Changing an antibody Fv against acyl carrier protein

The target is acyl carrier protein from Alphaproteobacteria.

Target sequence: MTMEPSVIRQGLETIGMGPVRLNCALEGAELFGSAGLLNSLELVQFITALCELTRIDVEDFIHGGPEGLQGIFANVTALGSFLGTRLSMAMEA

Starting Fv, with VH and VL each numbered sequentially: VH: EVQLVESGGGLVQPGGSLRLSCAASGFLISNNAIHWVRQAPGKGLEWVASINARNGKTYYADSVKGRFTISADTSKNTAYLQMNSLRAEDTAVYYCARKSIINGSVVFDYWGQGTLVTVSS VL: DIQMTQSPSSLSASVGDRVTITCRASQSISNDLAWYQQKPGKAPKLLIYSASSLQSGVPSRFSGSRSGTDFTLTISSLQPEDFATYYCQQLDSLPLTFGQGTKVEIK

Here is the predicted structure of the unmutated complex.
């Protein structure tokens, strides 16, 4: 099991997401967007939790390249890819 | 128009089997989980099972686990409930319902009209 | 399993009355609570989701509220079409569970 799914689960649990909503997210539901599980406040809380869990700077999420926040948080697969890239880069240091 | 239509209910003897269908229109079941909820005559609502048709993940109430199997055929936009080893307490109207996410909340926003299953000798 | 205790089990009321139905969860379910209306021979109809949000097409006389694990459905001025059975449902955790229902009858 890779670190990204465990970290995503922990982050969602930290912001108080219950098991049913959490399972929706882990099954691929949109995280942030017009039909997303997270509203803007919950997204900020989630980013804060992820920063604490991963040591990724909040600026990397806010300035996450051409994809923006909706791209990074499209679903757990997209978020996992973003996290995996950043964690791999951190380990190279 | 979103619509769910249950079929396959009927009279069966204890120990028998029956397969229910939930035909969906107006949306793709691969985008929503489908749940079965039953209601015994004159009684309340009881959640039975669910399936995420995209990944095939299933969940069951303890009262039916091992006897009922939920499945989906996305090419027919239809979910199924295979009911084996039926008991008198399985007598109920069986509804299928669509799970949706509205403003971040899980809801059952559309229900079928139900199909009656009677288990009696 | 999360038990949903709904009260009263039945009530009698007249058109124009204010009706209050309560539901208590056996543990925290956050705002993951829905209210349904069911008429005889019909499927349940969603009224309120997320404890207090009104479903599209539902009259504004219906409202929901939460205080901790206590949830309330209020009908501010009962209409003839509101005589039905009402159910709460928690959607926080599997198994999904319903209150036992409240039958609202004409007085």
């Amino acid at each position: 099991m890779t670190m990204e799914p465990s970290v995503i689960r922990q982050g969602l649990e930290t912001i108080g997401m219950g098991p049913v909503r959490l399972n929706c997210a882990l099954e691929g539901a949109e995280l942030f967007g017009s039909a997303g599980l997270l509203n803007s406040l919950e997204l900020v809380q989630f980013i804060t939790a992820l920063c604490e869990l991963t040591r990724i700077d909040v600026e990397d999420f806010i300035h996450g390249g051409p994809e923006g926040l909706q791209g990074i948080f499209a679903n757990v697969t997209a978020l996992g890819s973003f996290l995996g890239t950043r964690l791999s880069m951190a380990m190279e240091a | 128009e979103v619509q769910l239509v249950e079929s396959g209910g009927g009279l069966v003897q204890p120990g028998g089997s029956l397969r229910l269908s939930c035909a969906a229109s107006g949306f793709l079941i691969s985008n929503n989980a489908i749940h079965w909820v039953r209601q015994a005559p004159g009684k309340g609502l009881e959640w039975v099972a669910s399936i995420n048709a995209r990944n095939g993940k299933t969940y069951y109430a303890d009262s039916v686990k091992g006897r009922f199997t939920i499945s989906a055929d996305t090419s027919k936009n239809t979910a199924y409930l295979q009911m084996n080893s039926l008991r008198a307490e399985d007598t109920a109207v069986y509804y299928c319902a669509r799970k949706s996410i509205i403003n971040g909340s899980v809801v059952f926003d559309y229900w079928g009209q139900g199909t009656l299953v009677t288990v009696s000798s | 399993d999360i038990q949903m205790t709904q009260s009263p089990s039945s009530l009698s009321a007249s058109v124009g009355d204010r009706v209050t139905i309560t539901c208590r969860a056996s543990q925290s379910i956050s705002n993951d609570l829905a209210w349904y209306q069911q008429k005889p021979g019909k499927a349940p109809k969603l009224l309120i989701y997320s404890a207090s949000s009104l479903q599209s097409g539902v009259p504004s006389r219906f409202s929901g509220s939460r205080s901790g694990t206590d949830f309330t459905l209020t009908i501010s001025s009962l209409q003839p079409e509101d005589f039905a059975t009402y159910y709460c449902q928690q959607l926080d955790s599997l198994p999904l569970t319903f209150g036992q229902g409240t039958k609202v009858e004409i007085k």

All structures here are computer models, and every effect on binding is predicted from them rather than measured.

1. What happens when the starting design, the initial template, takes VL D92F and L96T in CDR-L3? Result: predicted affinity falls sharply. In the template, VL Asp92 makes a backbone-to-backbone hydrogen bond with target Val20, and VL Leu96 grazes the same valine. The variant has no reliable modelled placement, so its contacts are unknown. Neither change is kept.

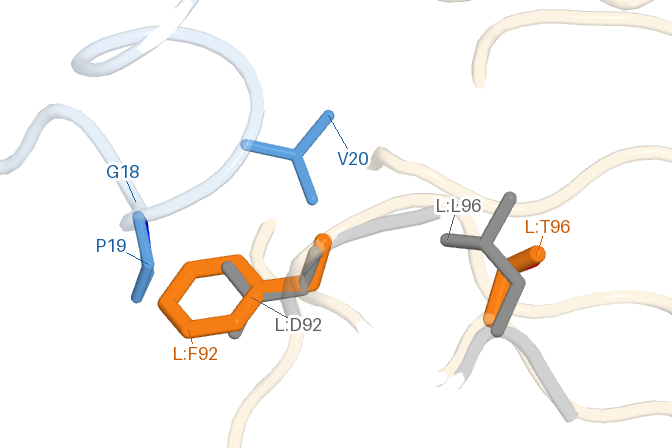
VL D92F and L96T are overlaid on the template pose near target Gly18, Pro19 and Val20, with old side chains gray, new ones orange and target residues blue. Throughout, dashed lines are the polar contacts of just the one model drawn; only those that persist from model to model count as bonds in the text.

2. How does VH Y59F in CDR-H2 fare with VL D92L and L96A? Result: predicted affinity again falls far, and the template stands. The changes remove a hydroxyl from a ring lightly touching target Asn23 and Glu27, plus a charge and some bulk near target Val20. With the new pose uncertain, their effects cannot be separated.

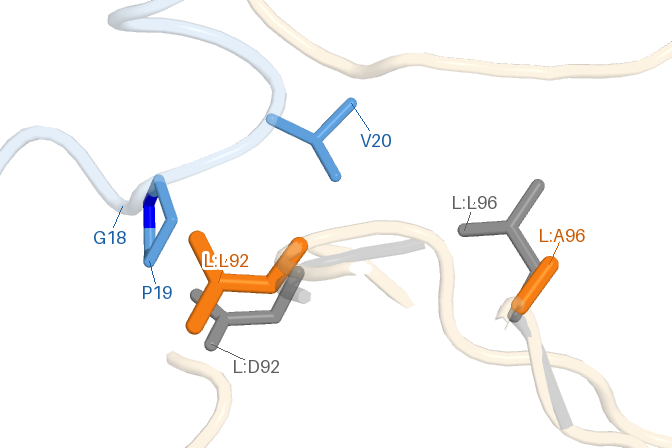
VL D92L and L96A are overlaid on the template pose beside target Gly18, Pro19 and Val20.

3. What does VL L96Y do alone? Result: a steep fall in predicted affinity. VL Leu96 only brushes target Val20, yet with tyrosine there the complex has no dependable pose. A large, rigid ring may not fit, since light contact need not mean spare room. The leucine stays.

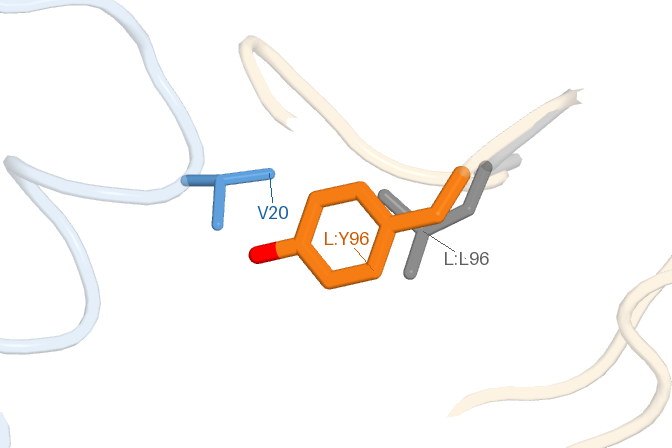
VL L96Y is overlaid on the template pose beside target Val20.

4. What if VH G104R and V107G in CDR-H3 accompany VL S93Y in CDR-L3? Result: predicted affinity falls, and the variant is set aside. In the template, the VH Gly104 backbone hydrogen-bonds to target Arg21, VH Val107 has no consistent target contact, and VL Ser93 skims target Pro19 and Val20. One arginine might repel the other, but the new geometry is too uncertain to tell.

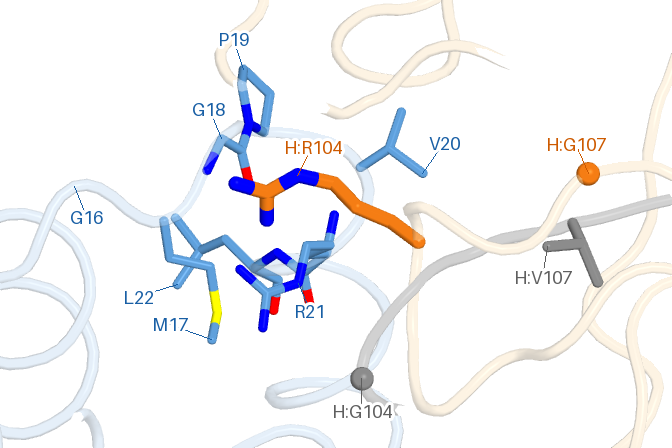
VH G104R and V107G are overlaid on the template pose along target Gly16 through Leu22.

5. How do VH I101A in CDR-H3 and VL S93N perform together? Result: predicted affinity falls a long way, so neither is adopted. VH Ile101 rests against target Cys24 and Leu37, a natural setting for a branched hydrophobic side chain. Alanine probably cannot cover that patch, although the variant's pose is unresolved and the change near target Pro19 may contribute.

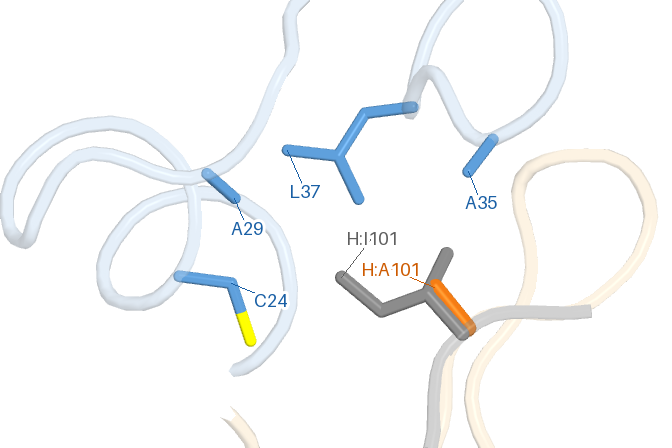
VH I101A is overlaid on the template pose among target Cys24, Ala29, Ala35 and Leu37.

6. What comes of VH N52F in CDR-H2 with VL S93N and L96Y? Result: a large fall in predicted affinity leaves the template unchanged. VH Asn52 hydrogen-bonds to target Glu27, which a phenylalanine side chain cannot do. No trustworthy pose emerges, but VL L96Y is already damaging alone, so the value of that bond remains open.

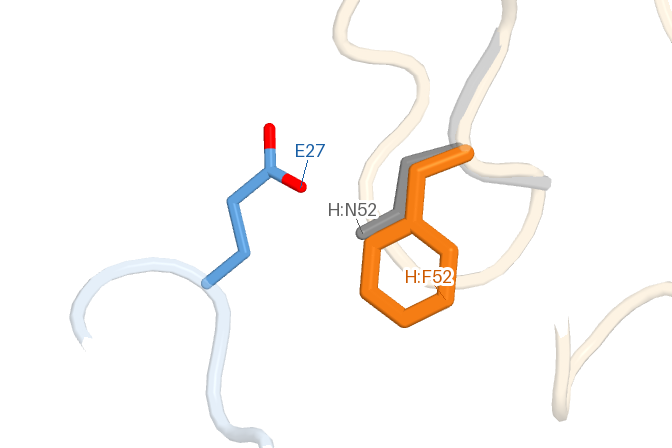
VH N52F is overlaid on the template pose beside target Glu27.

7. What is the effect of VL L91Y in CDR-L3? Result: predicted affinity falls heavily, and the leucine is retained. Like VL Leu96, VL Leu91 makes only glancing contact with target Val20, and tyrosine again leaves the binding mode uncertain. The parallel suggests limited space for rings at these two positions.

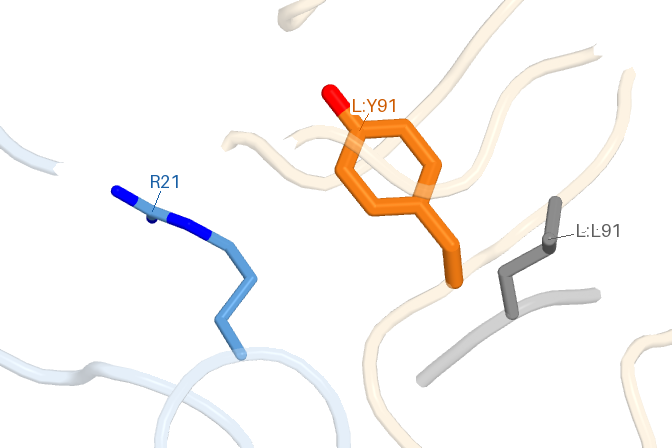
VL L91Y is shown with target Arg21.

8. Where do VH I101G, VL L91V and VL S93N lead? Result: predicted affinity falls far below the template's, and all are discarded. Glycine removes the side chain that lies on target Cys24 and Leu37, while the VL changes alter residues bordering target Val20. The variant cannot be placed reliably. It echoes variant 5, but both contain VL S93N, so neither isolates the isoleucine.

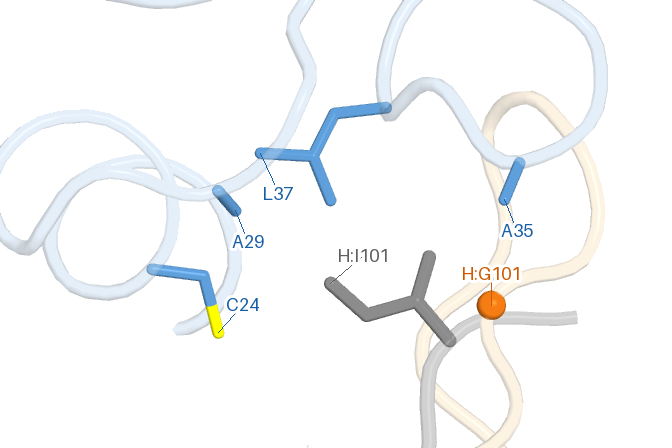
VH I101G appears among target Cys24, Ala29, Ala35 and Leu37.

9. How does VH Y59F behave by itself? Result: predicted affinity falls, so tyrosine stays. VH Tyr59 sits at the margin of target Asn23 and Glu27, and phenylalanine lacks only its hydroxyl. That group plausibly suits these polar neighbors, though the variant offers no firm pose to confirm it.

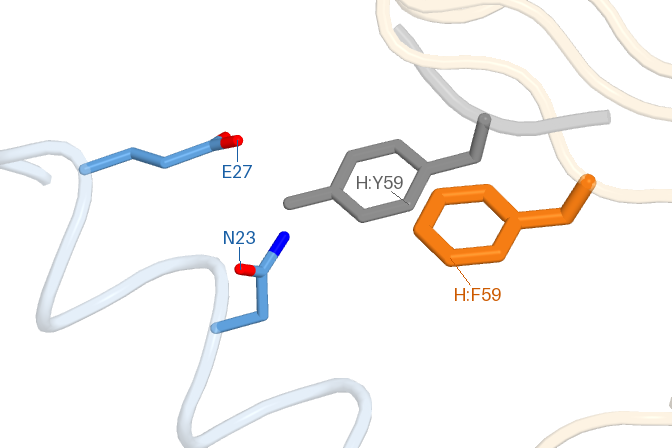
VH Y59F is shown beside target Asn23 and Glu27.

10. What about VH K99G and G104L in CDR-H3, together with VL S93Q? Result: predicted affinity falls steeply, and the template holds. VH Lys99 grazes target Cys24, VH Gly104 bonds through its backbone to target Arg21, and VL Ser93 borders target Pro19. Moving a glycine from one loop position to another could reshape CDR-H3, but the new contacts are undetermined.

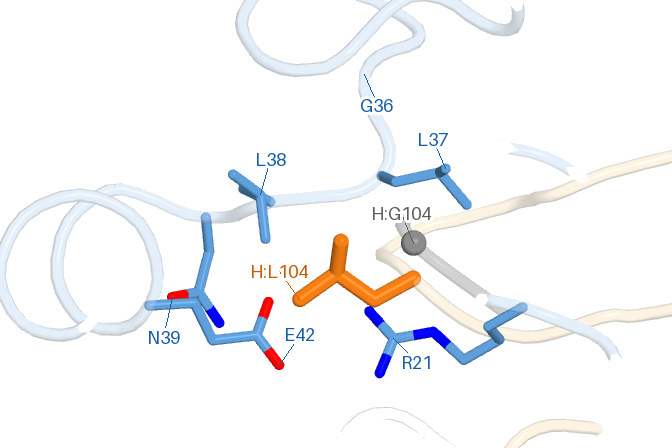
VH G104L is overlaid on the template pose near target Arg21, Gly36 through Asn39, and Glu42.

11. What follows from VL D32I in CDR-L1 with VL L94I and L96Y in CDR-L3? Result: predicted affinity falls greatly, and nothing is carried forward. VL Asp32 lightly touches target Arg21, and both leucines brush target Val20. The variant lacks a settled pose. VL L96Y could account for the loss, so little is learned about the other changes.

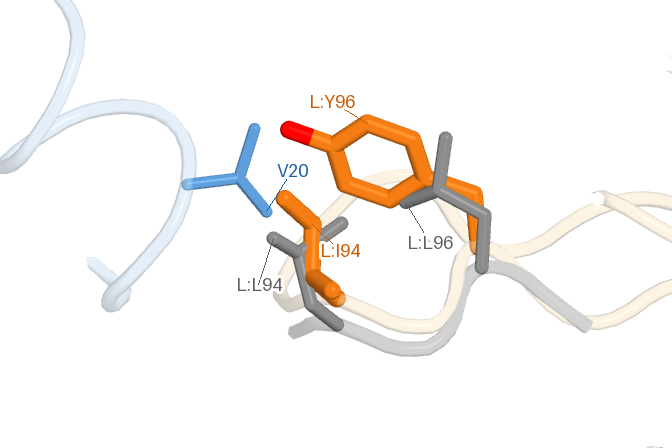
VL L96Y and L94I are overlaid on the template pose near target Val20.

12. How does VH N55F in CDR-H2 fare with VL D92H? Result: predicted affinity rises, and this variant becomes the template. Where VH Asn55 only grazes target Glu27, phenylalanine lies against it. VL His92 preserves the backbone bond to target Val20 and adds packing against target Gly18 and Pro19, while the unchanged VL Ser93 also settles against that proline. Flat rings may suit these spots by supplying broad contact surfaces, but the gain belongs to the pair.

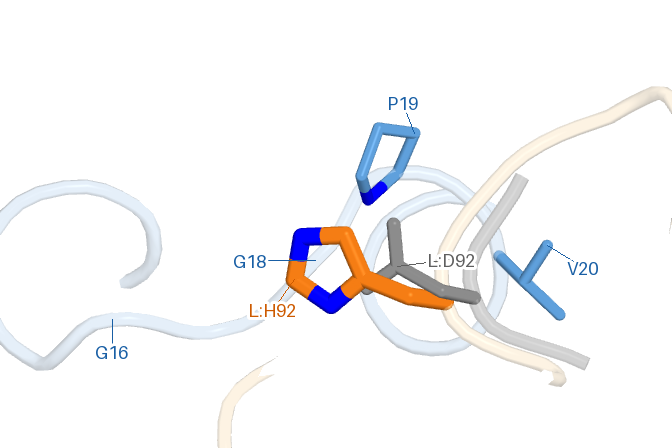
VL D92H is shown with target Gly16, Gly18, Pro19 and Val20.

13. What do VH G104T and VL L96Y do to this template? Result: a sharp fall in predicted affinity, so both are dropped. Branched threonine may distort the backbone that bonds to target Arg21, and tyrosine may crowd target Val20. No clear pose is available, and the tyrosine's earlier showing means threonine need not be responsible.

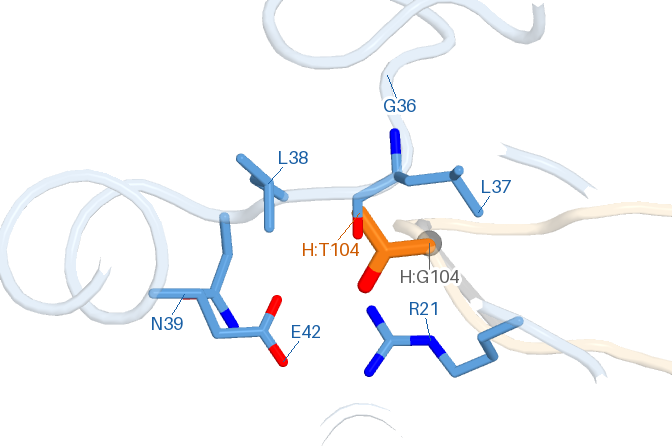
VH G104T is overlaid on the template pose near target Arg21, Gly36 through Asn39, and Glu42.

14. What if VH F55G and V106A are combined with VL L94M? Result: predicted affinity falls by a wide margin, and the template is retained. In it, VH Phe55 lies against target Glu27, while VH Val106 in CDR-H3 and VL Leu94 both press on target Val20. Trimming two side chains and making another more flexible probably loosens the fit, though the variant's placement is unsure.

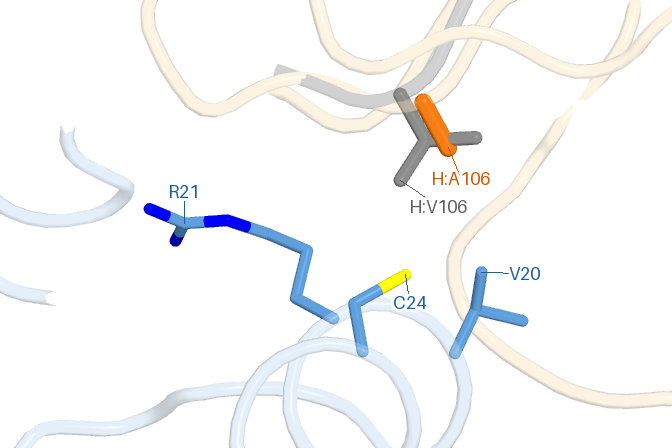
VH V106A appears with target Val20, Arg21 and Cys24.

15. How does VL H92L perform alone? Result: predicted affinity falls sharply, and histidine stays. VL His92 covers target Gly18 and Pro19 and bonds to the target Val20 backbone, whereas leucine yields no dependable pose. Leucine has the same backbone groups, so the difference presumably lies in histidine's flat shape or its polarity.

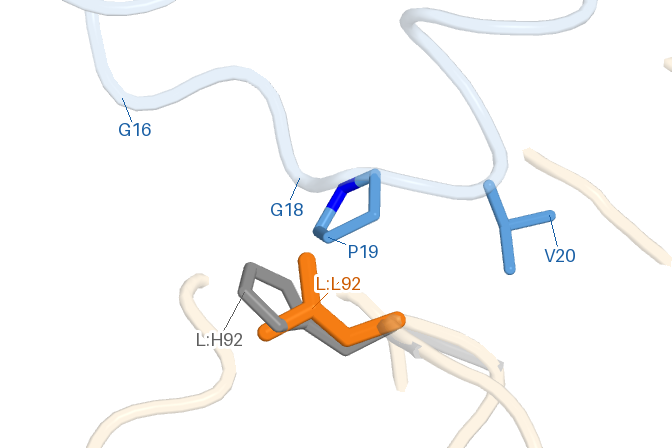
VL H92L is overlaid on the template pose beside target Gly16, Gly18, Pro19 and Val20.

16. What comes of VL S30L in CDR-L1 with VL L96V? Result: predicted affinity falls far, and neither is kept. VL Ser30 has no persistent target contact, VL Leu96 just reaches target Val20, and the variant's pose is unclear. These contacts do not explain so large a loss.

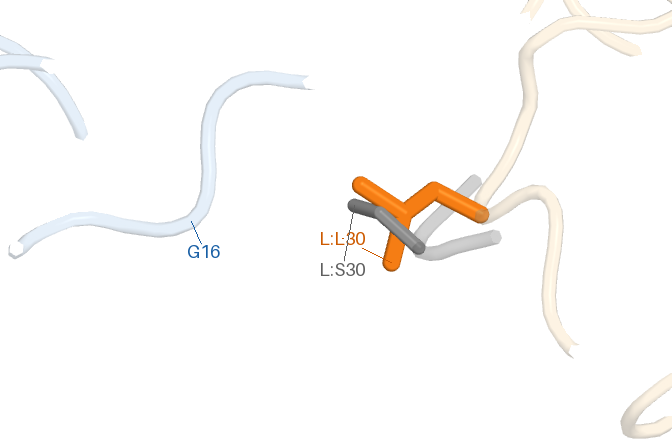
VL S30L is shown with target Gly16.

17. What happens with VH K99F and N103R in CDR-H3, plus VL D32Q? Result: predicted affinity rises, and all three enter the template. VH Lys99 only skims target Cys24, but phenylalanine nestles against it and target Val20, plausibly a better match for a nonpolar patch. VH Asn103 grazes target Gly36, whereas arginine lies along target Ser34 and Asn39 and forms a backbone-to-backbone hydrogen bond with that serine. VL Gln32 turns a light touch on target Arg21 into packing, despite giving up a complementary charge. Elsewhere, VH Lys57 gains packing with target Glu27 and VH Ile101 with target Gly36, while VH Val106 loses its packing with target Val20. No single change can take the credit.

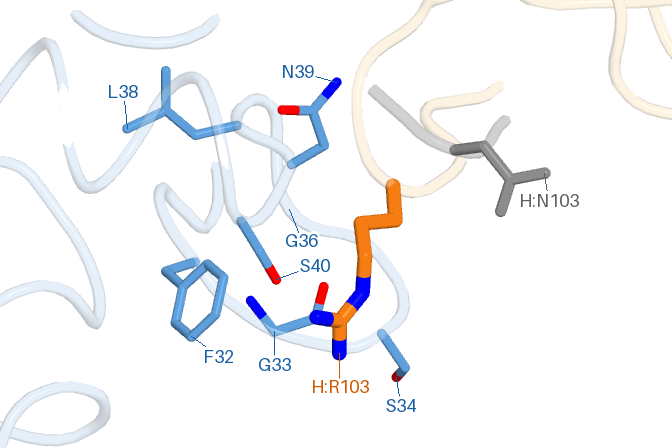
VH N103R is shown among target Phe32, Gly33, Ser34, Gly36, Leu38, Asn39 and Ser40.

18. What does VH S105G in CDR-H3 do? Result: predicted affinity rises, and the change is kept. Serine lightly touches target Arg21 and Leu37, and glycine does the same while also brushing target Gly36. A hydrogen bond that VH Tyr59 makes to target Asn23 in the template disappears. The contacts do not explain the gain, though glycine may let the loop bend more comfortably.

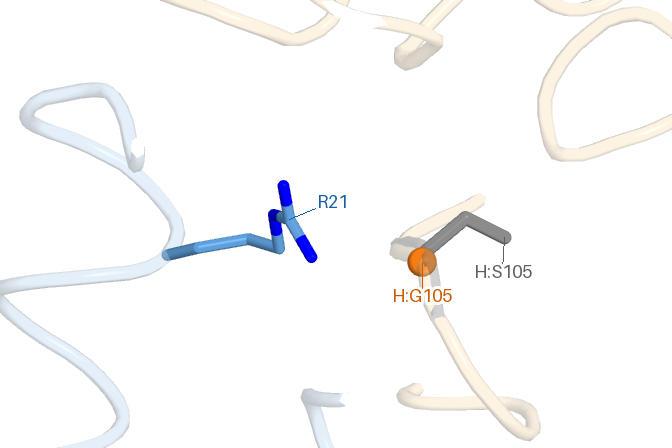
VH S105G is shown beside target Arg21.

Variant 18 is the best design overall, with predicted affinity far above that of the start. It carries VH N55F, K99F, N103R and S105G, with VL D32Q and D92H.

Final Fv: VH: EVQLVESGGGLVQPGGSLRLSCAASGFLISNNAIHWVRQAPGKGLEWVASINARFGKTYYADSVKGRFTISADTSKNTAYLQMNSLRAEDTAVYYCARFSIIRGGVVFDYWGQGTLVTVSS VL: DIQMTQSPSSLSASVGDRVTITCRASQSISNQLAWYQQKPGKAPKLLIYSASSLQSGVPSRFSGSRSGTDFTLTISSLQPEDFATYYCQQLHSLPLTFGQGTKVEIK

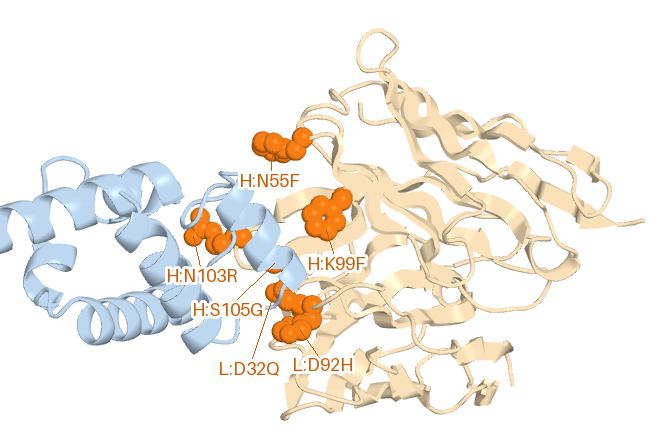
The final complex shows the target in pale blue, the binder in pale orange and side chains that differ from the start as orange spheres.

What does this target want from a binder? The predictions favor hydrophobic cover for the helical face bearing target Val20 and Cys24, supplied by VH Phe99, VL Leu94 and VH Ile101, which also reaches target Gly36 and Leu37. Around target Glu27 they favor mixed chemistry: a hydrogen bond from VH Asn52, ring packing from VH Phe55 and a salt bridge from VH Lys57, which also hydrogen-bonds to target Asn23.

At the start of that helix, the models favor a polar ring at VL 92, lying on target Gly18 while its backbone bonds to target Val20. Small VL Ser93 meets target Pro19, and neutral VL Gln32 meets target Arg21. In CDR-H3, long VH Arg103 rests on target Ser34, followed by glycines at VH 104 and 105, the former bonding through its backbone to target Arg21 and Gly36.

The predictions argue most directly against tyrosine at VL 91 or 96, leucine at VL 92 and phenylalanine at VH 59. Shrinking VH Ile101 or VL Leu96, or giving VH Gly104 a side chain, also looks unfavorable, although that evidence comes only from combined changes.